Side-chain swaps in a minibinder against an acetyltransferase

The target is an acetyltransferase: MTPQECWNEYKAINPEIGDEIDAWAFGVAPDLLAELVVQGVKTATASAYDEYVHYEEELPKVGDLDVVLDGQGQAVAIIETTKVTVLPFRDVSADHAYKEGEGDRSLAYWCQVHEELFTKWLAEIGLSFSPASKVVLEEFQVVYKSVKD

The starting binder has 94 residues: GPKSAIVIVVVINNGERVRVTIDVQIDDEGQPDAVVVVDPPRESVKLRATRDEIDVVIDINARRLEISIDLESNPFTVRWRFGDESDTLHVTPN

Folding the sequences together gives this model.
């Protein structure tokens, strides 16, 4: 199912949504993480606040709709942002780490992976990352599933 | 009738080649549909599609590849930017 086909199916049951489609895939293990979203295991994600500042982008907003893609660019679900939180990396909770649904779902695992990842990524645009650096946490829910079977 | 086009953009990030393939389909009513594949896979692939334009943003670590496809032009005008690199392509739909 393509992004437009998925959007059209959802619009048939929720005709108030617009024509603009925002769709994205996870860069690491996109098929696995997309499945975790479909199953309701992954209900949160995180990004570096300084990326939004660097690119002069608006933060995500509650109510935003996004089409989740697999590794082949096919739509698997539509998600709605339900909560946006900006706070220092060191203050991220075990509850958030659990909602991200990755690895053993522990805070220790989440912190290790994301500190390493954000540090490497921000260095490429000349920025540093530390426990004091802000992150943008998003929680979301699945509002439509692409039926494959 | 319906139209189609394949847009391919290749960039080099720290010696690593990243290929983006965008398969564009436009129906008889002018409604676009796009499927984006990135090789190797990247952390964030974002697609925005309207009747007039397809925008694709790929984060390669914290660096951003931006691609726009102007569907109102004939041939389609494709622009991309990756840091200080940029180019303009023209793609004739089938």
């Amino acid at each position: 199912m393509t992004p437009q086909e998925c959007w059209n199916e959802y619009k048939a049951i929720n005709p108030e949504i617009g024509d603009e489609i925002d769709a994205w895939a996870f860069g690491v293990a996109p098929d696995l993480l997309a499945e975790l979203v479909v199953q309701g295991v992954k209900t949160a994600t995180a990004s570096a606040y300084d990326e939004y500042v660097h690119y002069e982008e608006e933060l995500p907003k509650v109510g935003d709709l996004d089409v989740v893609l697999d590794g082949q660019g096919q739509a698997v679900a539509i998600i709605e942002t339900t909560k946006v939180t900006v706070l220092p990396f060191r203050d991220v909770s075990a509850d958030h780490a659990y909602k991200e649904g990755e690895g053993d779902r522990s805070l220790a695992y989440w912190c290790q992976v994301h500190e390493e990842l954000f540090t490497k990524w921000l260095a490429e645009i000349g920025l540093s990352f530390s426990p004091a650096s802000k992150v943008v946490l998003e929680e979301f829910q699945v509002v439509y599933k692409s039926v494959k079977d | 009738g319906p139209k189609s086009a394949i847009v391919i953009v290749v960039v080099i990030n720290n010696g690593e080649r990243v290929r983006v393939t965008i398969d564009v389909q436009i129906d008889d009513e002018g409604q676009p549909d796009a499927v984006v594949v990135v090789d190797p896979p990247r952390e964030s692939v974002k697609l925005r599609a309207t009747r007039d334009e397809i925008d694709v943003v790929i984060d390669i670590n914290a660096r951003r590849l931006e691609i726009s496809i102007d569907l109102e032009s004939n041939p389609f005008t494709v622009r991309w930017r990756f840091g200080d690199e940029s180019d303009t392509l023209h793609v004739t739909p089938n």

The site centres on a target strand, Ile21 to Ala25, which pairs backbone to backbone with the binder's fourth strand. On one flank, the binder's third strand meets the target's Thr2 and Gln4. On the other, binder positions 61 to 64 face the target's Tyr55, Glu57, Trp121 and Glu124.

All complexes here are modelled, and all outcomes are predicted rather than measured. Each variant alters the running best binder, initially the starting design. Three-letter residue names belong to the target unless marked otherwise.

Variant 1 swaps asparagine 13 to arginine, aspartate 33 to tyrosine and asparagine 61 to histidine. Originally, position 13 grazes Glu124, 33 hydrogen-bonds to Thr2 and the Gln4 backbone, and 61 hydrogen-bonds to Trp121. Do we expect enhanced or reduced affinity?

Result: Expected to be greatly reduced, with no reliable bound arrangement. Losing aspartate's hydrogen bonds at the start of a target helix may matter, but the three swaps cannot be separated.

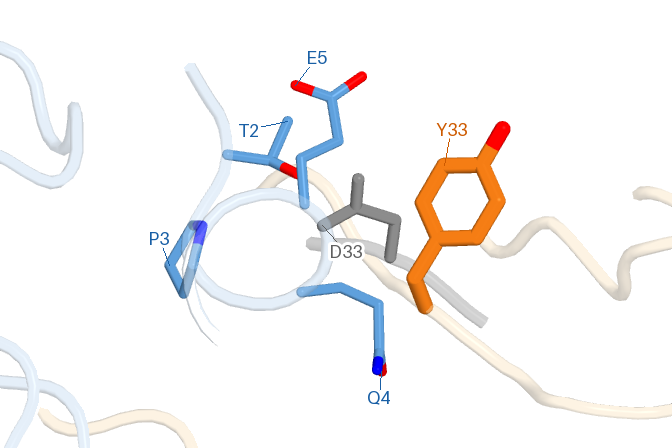
Aspartate 33 to tyrosine beside Thr2 through Glu5, with the old side chain gray, the new one orange and target residues blue. Here and below, any dashes link polar atoms that lie close in one sampled model; some don't hold up in repeat predictions, and the text doesn't count them.

Variant 2 swaps serine 44 to glycine, where the fourth strand brushes Ala25 and Gly27. In which direction does affinity shift?

Result: Upward; predicted affinity rises, and the swap is carried forward. Glycine makes a backbone hydrogen bond with Phe26, while binder Glu43 trades its bond to Gly27 for contact with Val28. Glycine's flexibility may let the strand settle more comfortably.

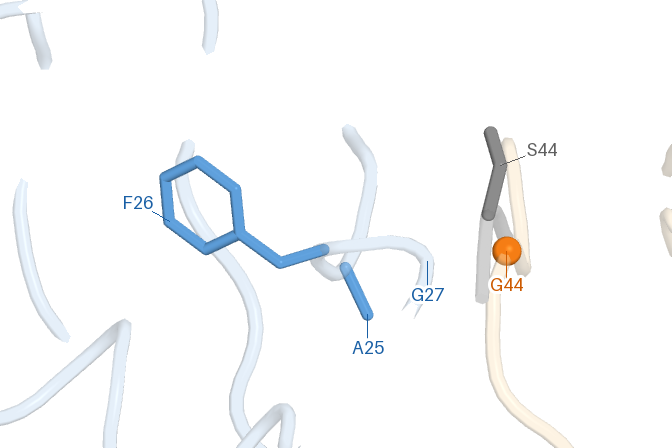
Serine 44 to glycine, with Ala25, Phe26 and Gly27.

Variant 3 swaps glutamate 43 to aspartate, valine 45 to glutamate and asparagine 61 to aspartate. Beforehand, 43 rests against Gly27 and Val28, 45 pairs with Ala25, and 61 touches Trp121 and hydrogen-bonds to Glu124. Should this combination be avoided?

Result: Yes, predicted binding drops. Position 43 now touches Gly27 and Pro30, 45 keeps its backbone bond, and 61 loses steady contact. Extra negative charge may suit this acidic target poorly, though no single swap can be blamed.

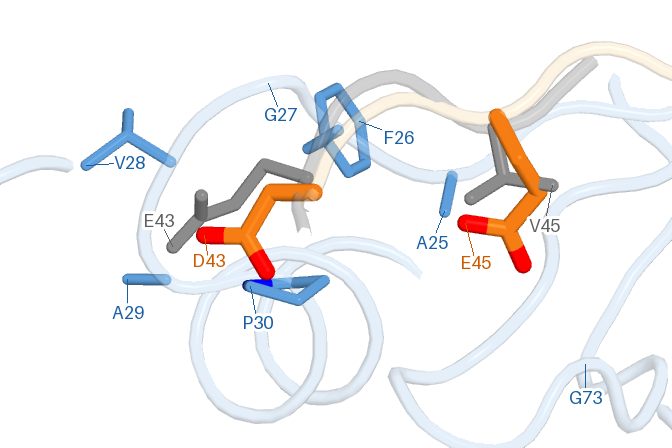
Glutamate 43 to aspartate and valine 45 to glutamate, with Ala25 through Pro30 and Gly73.

Variant 4 swaps alanine 49 to isoleucine, at a fourth-strand position whose backbone pairs with Ile21. Gain, loss, or no real change in binding?

Result: A large predicted gain, making this the running best. Isoleucine keeps the pairing and lies against Ile21. Binder Gln31 gains a hydrogen bond to Asn8, while binder Gly44 loses its bond to Phe26. A branched, hydrophobic side chain plausibly helps both by covering Ile21 and by favoring strand geometry.

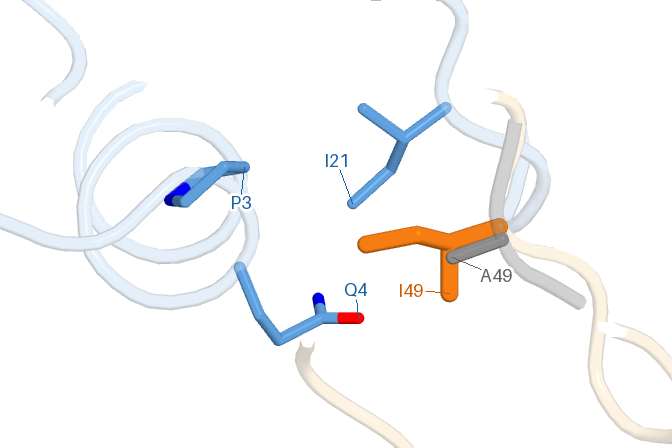
Alanine 49 to isoleucine, with Pro3, Gln4 and Ile21.

Variant 5 swaps aspartate 59 to arginine, at a fifth-strand position with no lasting target contact. Does this compromise binding?

Result: No, it is predicted to match the running best, which stays. Arginine forms a salt bridge with Glu51 and leans on Trp121, yet these attractive contacts bring no evident benefit.

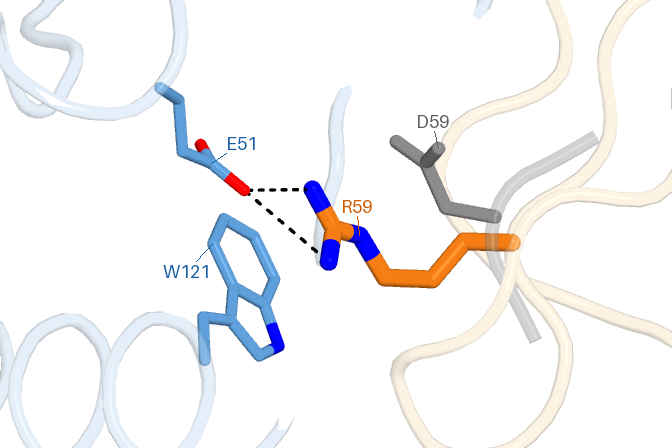
Aspartate 59 to arginine, with Glu51 and Trp121.

Variant 6 swaps asparagine 61 to aspartate alone, in the loop touching Glu124. What is that likely to do to binding?

Result: Likely nothing, by prediction. Aspartate sits near the like charge of Glu124 without apparent cost. This hints that variant 3 suffered through its other swaps, although the background has since changed.

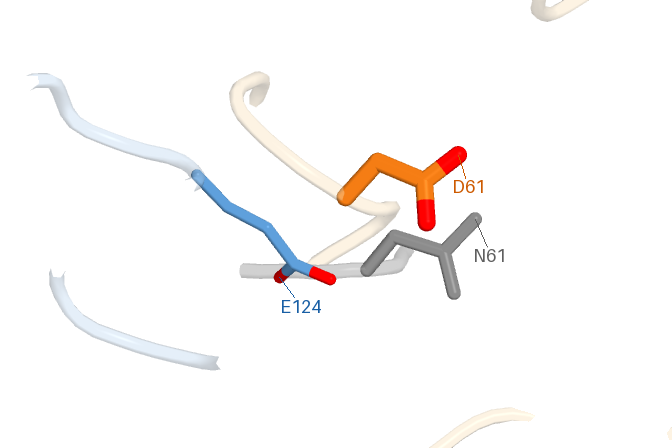
Asparagine 61 to aspartate, beside Glu124.

Variant 7 swaps lysine 46 to arginine on the fourth strand. The lysine lies against Trp24 and forms a salt bridge with Glu57. Is the swap affinity-enhancing or affinity-reducing?

Result: Expected to be neither. Arginine keeps both interactions, so either long, positive side chain seems to serve.

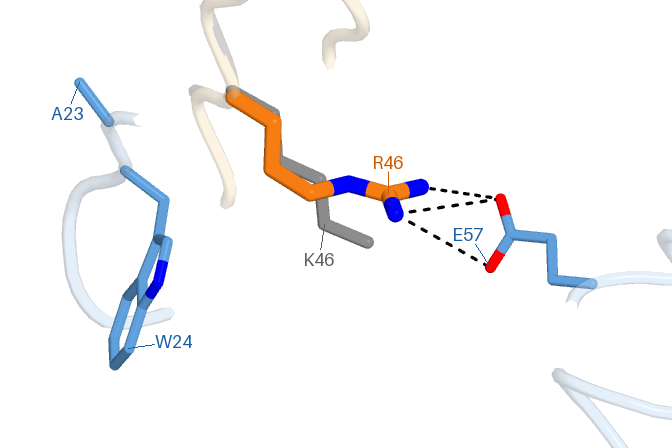
Lysine 46 to arginine, with Ala23, Trp24 and Glu57.

Variant 8 swaps arginine 17 to glutamate, at a second-strand position without a steady target partner. Which way does affinity move?

Result: Neither way; predicted affinity is about unchanged. Glutamate also finds no partner, so the reversed charge is probably too distant to matter.

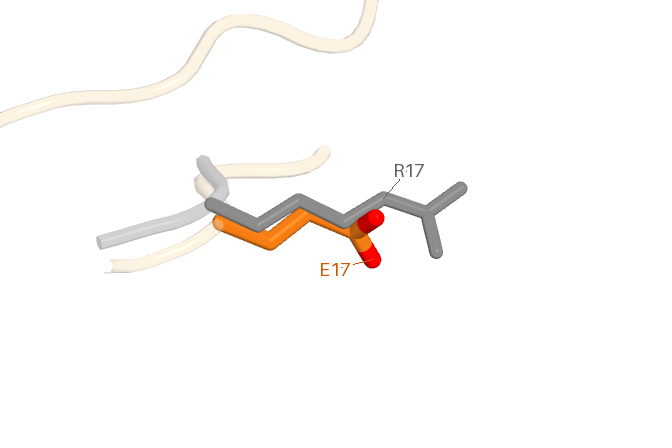
Arginine 17 to glutamate, with no target residue near enough to draw.

Variant 9 swaps alanine 62 to threonine. This loop alanine touches Trp121, and its backbone hydrogen-bonds to Tyr55. Gain, loss, or no real change?

Result: No real change is predicted. Threonine contacts Glu124 instead, and binder Gly44 regains its bond to Phe26. The exchanges may simply balance.

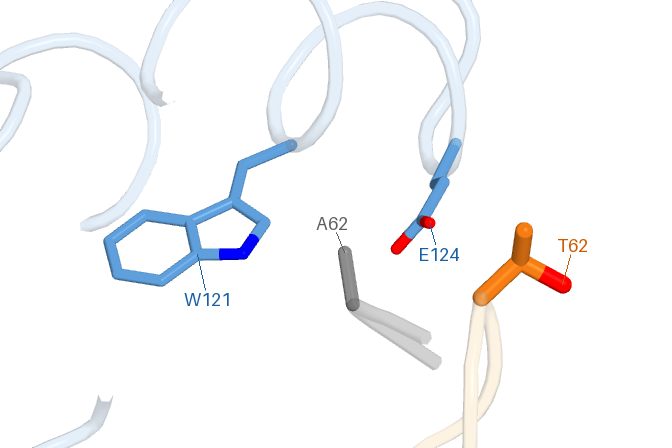
Alanine 62 to threonine, with Trp121 and Glu124.

Variant 10 swaps valine 36 to histidine, valine 45 to tryptophan and isoleucine 49 to tyrosine. Beforehand, 36 skims Gln72 and Gly73, 45 pairs with Ala25, and 49 pairs with and covers Ile21. Does this compromise binding?

Result: Yes, severely, in the prediction. Tryptophan reaches Leu69 and Gly73, and tyrosine adds Pro3 and Gln4. However, binder Gln31 loses Gln4 and Asn8, and binder Asp33 loses its hydrogen bond to Thr2. The added bulk may displace the third strand, though no swap is tested alone.

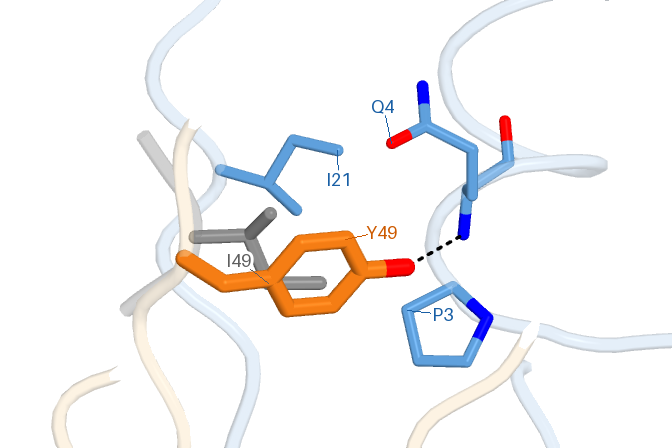
Isoleucine 49 to tyrosine, with Pro3, Gln4 and Ile21.

Variant 11 swaps arginine 42 to proline, lysine 46 to arginine and aspartate 59 to arginine. Neither loop position 42 nor position 59 has a steady partner, while 46 meets Trp24 and Glu57. What is this likely to do to binding?

Result: Likely enhance it, by prediction, and all three are carried forward. Proline grazes Gly27, position 46 keeps its partners, and 59 engages Glu51 and Trp121. Binder Glu43, Asn61 and Ala62 all pick up Lys120. Both arginines are neutral singly, so the gain may reflect proline stiffening the loop or the swaps acting together.

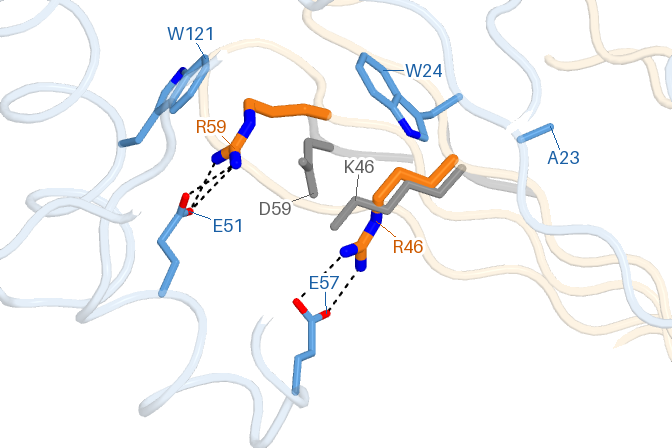
Lysine 46 to arginine and aspartate 59 to arginine, with Trp24, Glu51, Glu57 and Trp121.

Variant 12 swaps glutamine 31 to asparagine on the third strand. The glutamine touches Gln4 and hydrogen-bonds to Asn8. Do we expect enhanced or reduced affinity?

Result: Expected to be neither. The shorter amide keeps Gln4 but loses Asn8, perhaps offset by a new hydrogen bond from the backbone of binder Pro32 to Gln4.

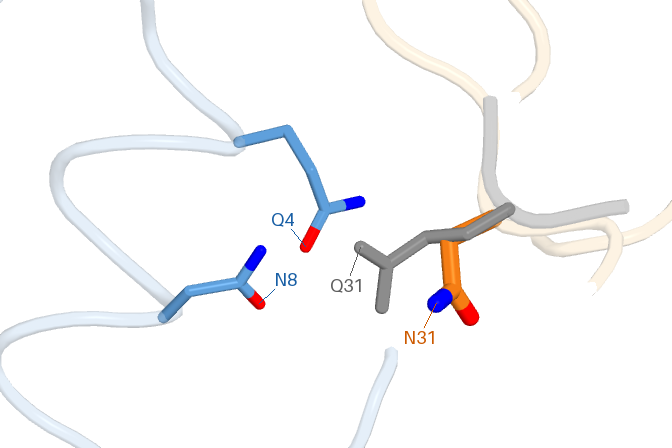
Glutamine 31 to asparagine, with Gln4 and Asn8.

Variant 13 swaps aspartate 33 to glutamine, alanine 62 to arginine and arginine 64 to phenylalanine. Beforehand, 33 hydrogen-bonds to Thr2 and Gln4, 62 nestles against Lys120, Trp121 and Glu124, and 64 touches Tyr55 and pairs its charge with Glu57. In which direction does affinity shift?

Result: Sharply downward, in the prediction. No trustworthy complex emerges, so there are no new contacts to interpret. Disturbing both flanks together is a plausible cause.

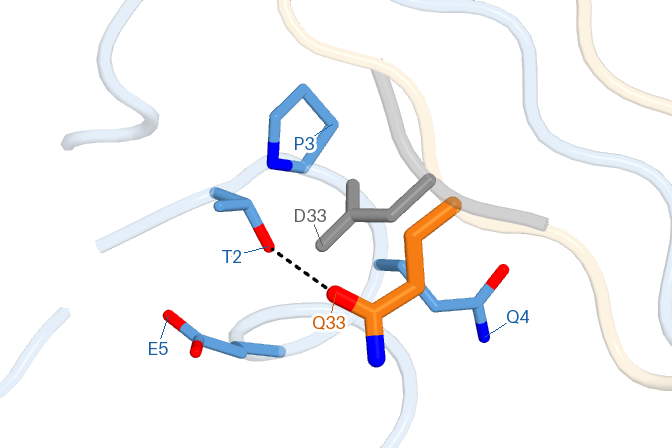
Aspartate 33 to glutamine, with Thr2 through Glu5.

Variant 14 swaps leucine 47 to methionine. This fourth-strand leucine rests on Pro3 and Ala23 and pairs with the Ala23 backbone. Should the swap be avoided?

Result: Not necessarily; it is predicted to be neutral. Methionine keeps Pro3 and the backbone bond, which may suffice. Packing against Ala23 disappears, as does that of binder Ile49 against Ile21.

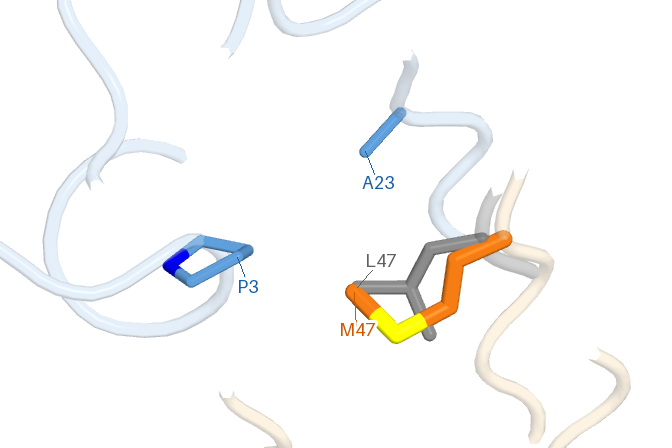
Leucine 47 to methionine, with Pro3 and Ala23.

Variant 15 swaps proline 32 to asparagine, where the third strand just brushes Gln4. Gain, loss, or no real change?

Result: No real change in computed binding. Asparagine is equally peripheral. Binder Leu47 and Ile49 lose their packing against Pro3 and Ile21 respectively, without evident cost.

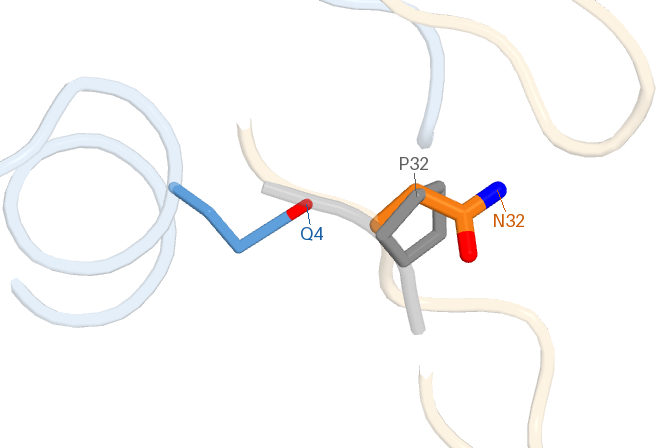
Proline 32 to asparagine, beside Gln4.

Variant 16 swaps alanine 62 to glycine, removing a methyl group beside Lys120, Trp121 and Glu124. Does this compromise binding?

Result: No, it is predicted to match the running best. Glycine only skims those residues. Together with the threonine variant, this suggests that alanine's packing contributes little.

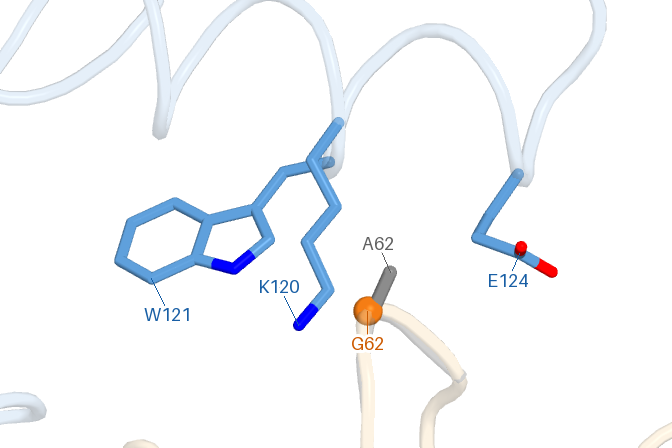
Alanine 62 to glycine, with Lys120, Trp121 and Glu124.

Variant 17 swaps valine 37 to arginine, leucine 47 to methionine and arginine 63 to glutamate. Beforehand, 37 grazes Gln72, 47 rests on Pro3 and Ala23, and 63 forms a salt bridge with Glu124. Does binding suffer?

Result: No, predicted binding is about the same. Position 37 stays marginal, methionine keeps Pro3 and its backbone bond, and glutamate sits against Glu124 despite their like charges. The contacts do not explain this tolerance.

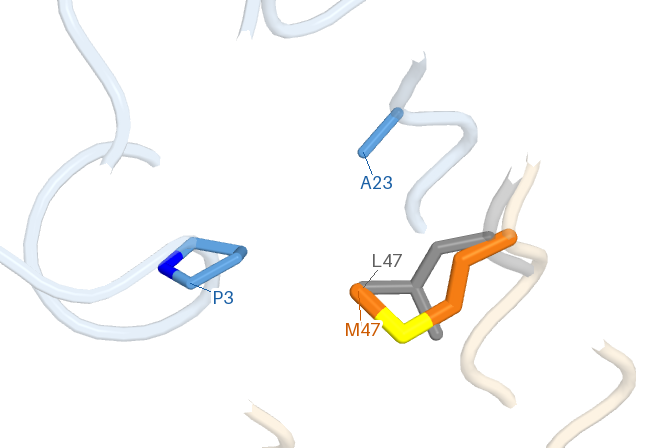
Leucine 47 to methionine in this combination, with Pro3 and Ala23.

The best design overall is variant 11, predicted to bind far better than the start. It carries binder residues Pro42, Gly44, Arg46, Ile49 and Arg59.

Its sequence is: GPKSAIVIVVVINNGERVRVTIDVQIDDEGQPDAVVVVDPPPEGVRLRITRDEIDVVIRINARRLEISIDLESNPFTVRWRFGDESDTLHVTPN

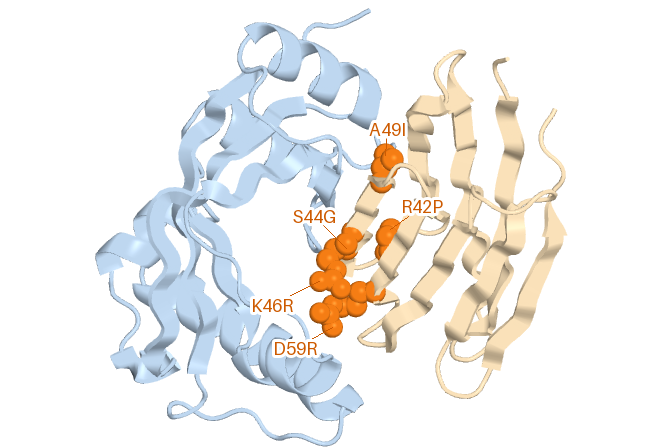
The whole final complex, with the target pale blue, the binder pale orange and side chains that differ from the start as orange spheres.

So what does this target want? The predictions favor a binder strand whose positions 45, 47 and 49 pair with Ala25, Ala23 and Ile21. The clearest preferences are glycine at 44 and isoleucine at 49. Isoleucine's packing vanishes in several neutral variants, so its value may lie partly in shaping the strand. Position 47 accepts leucine or methionine.

On the flanks, the predictions favor keeping aspartate at 33 against Thr2 and Gln4, an amide at 31, and positive side chains at 46, 48 and 64 facing Glu57, Glu20 and Asp22, although 48 is never varied. Proline at 42 with arginines at 46 and 59 helps as a set, while positions 61 to 63 tolerate several changes.

The predictions disfavor combinations that replace aspartate 33, crowd 45 and 49 with large aromatics, or add negative charge at 45 and 61 together. Each warning rests on grouped swaps, so it applies most firmly to the combination tried.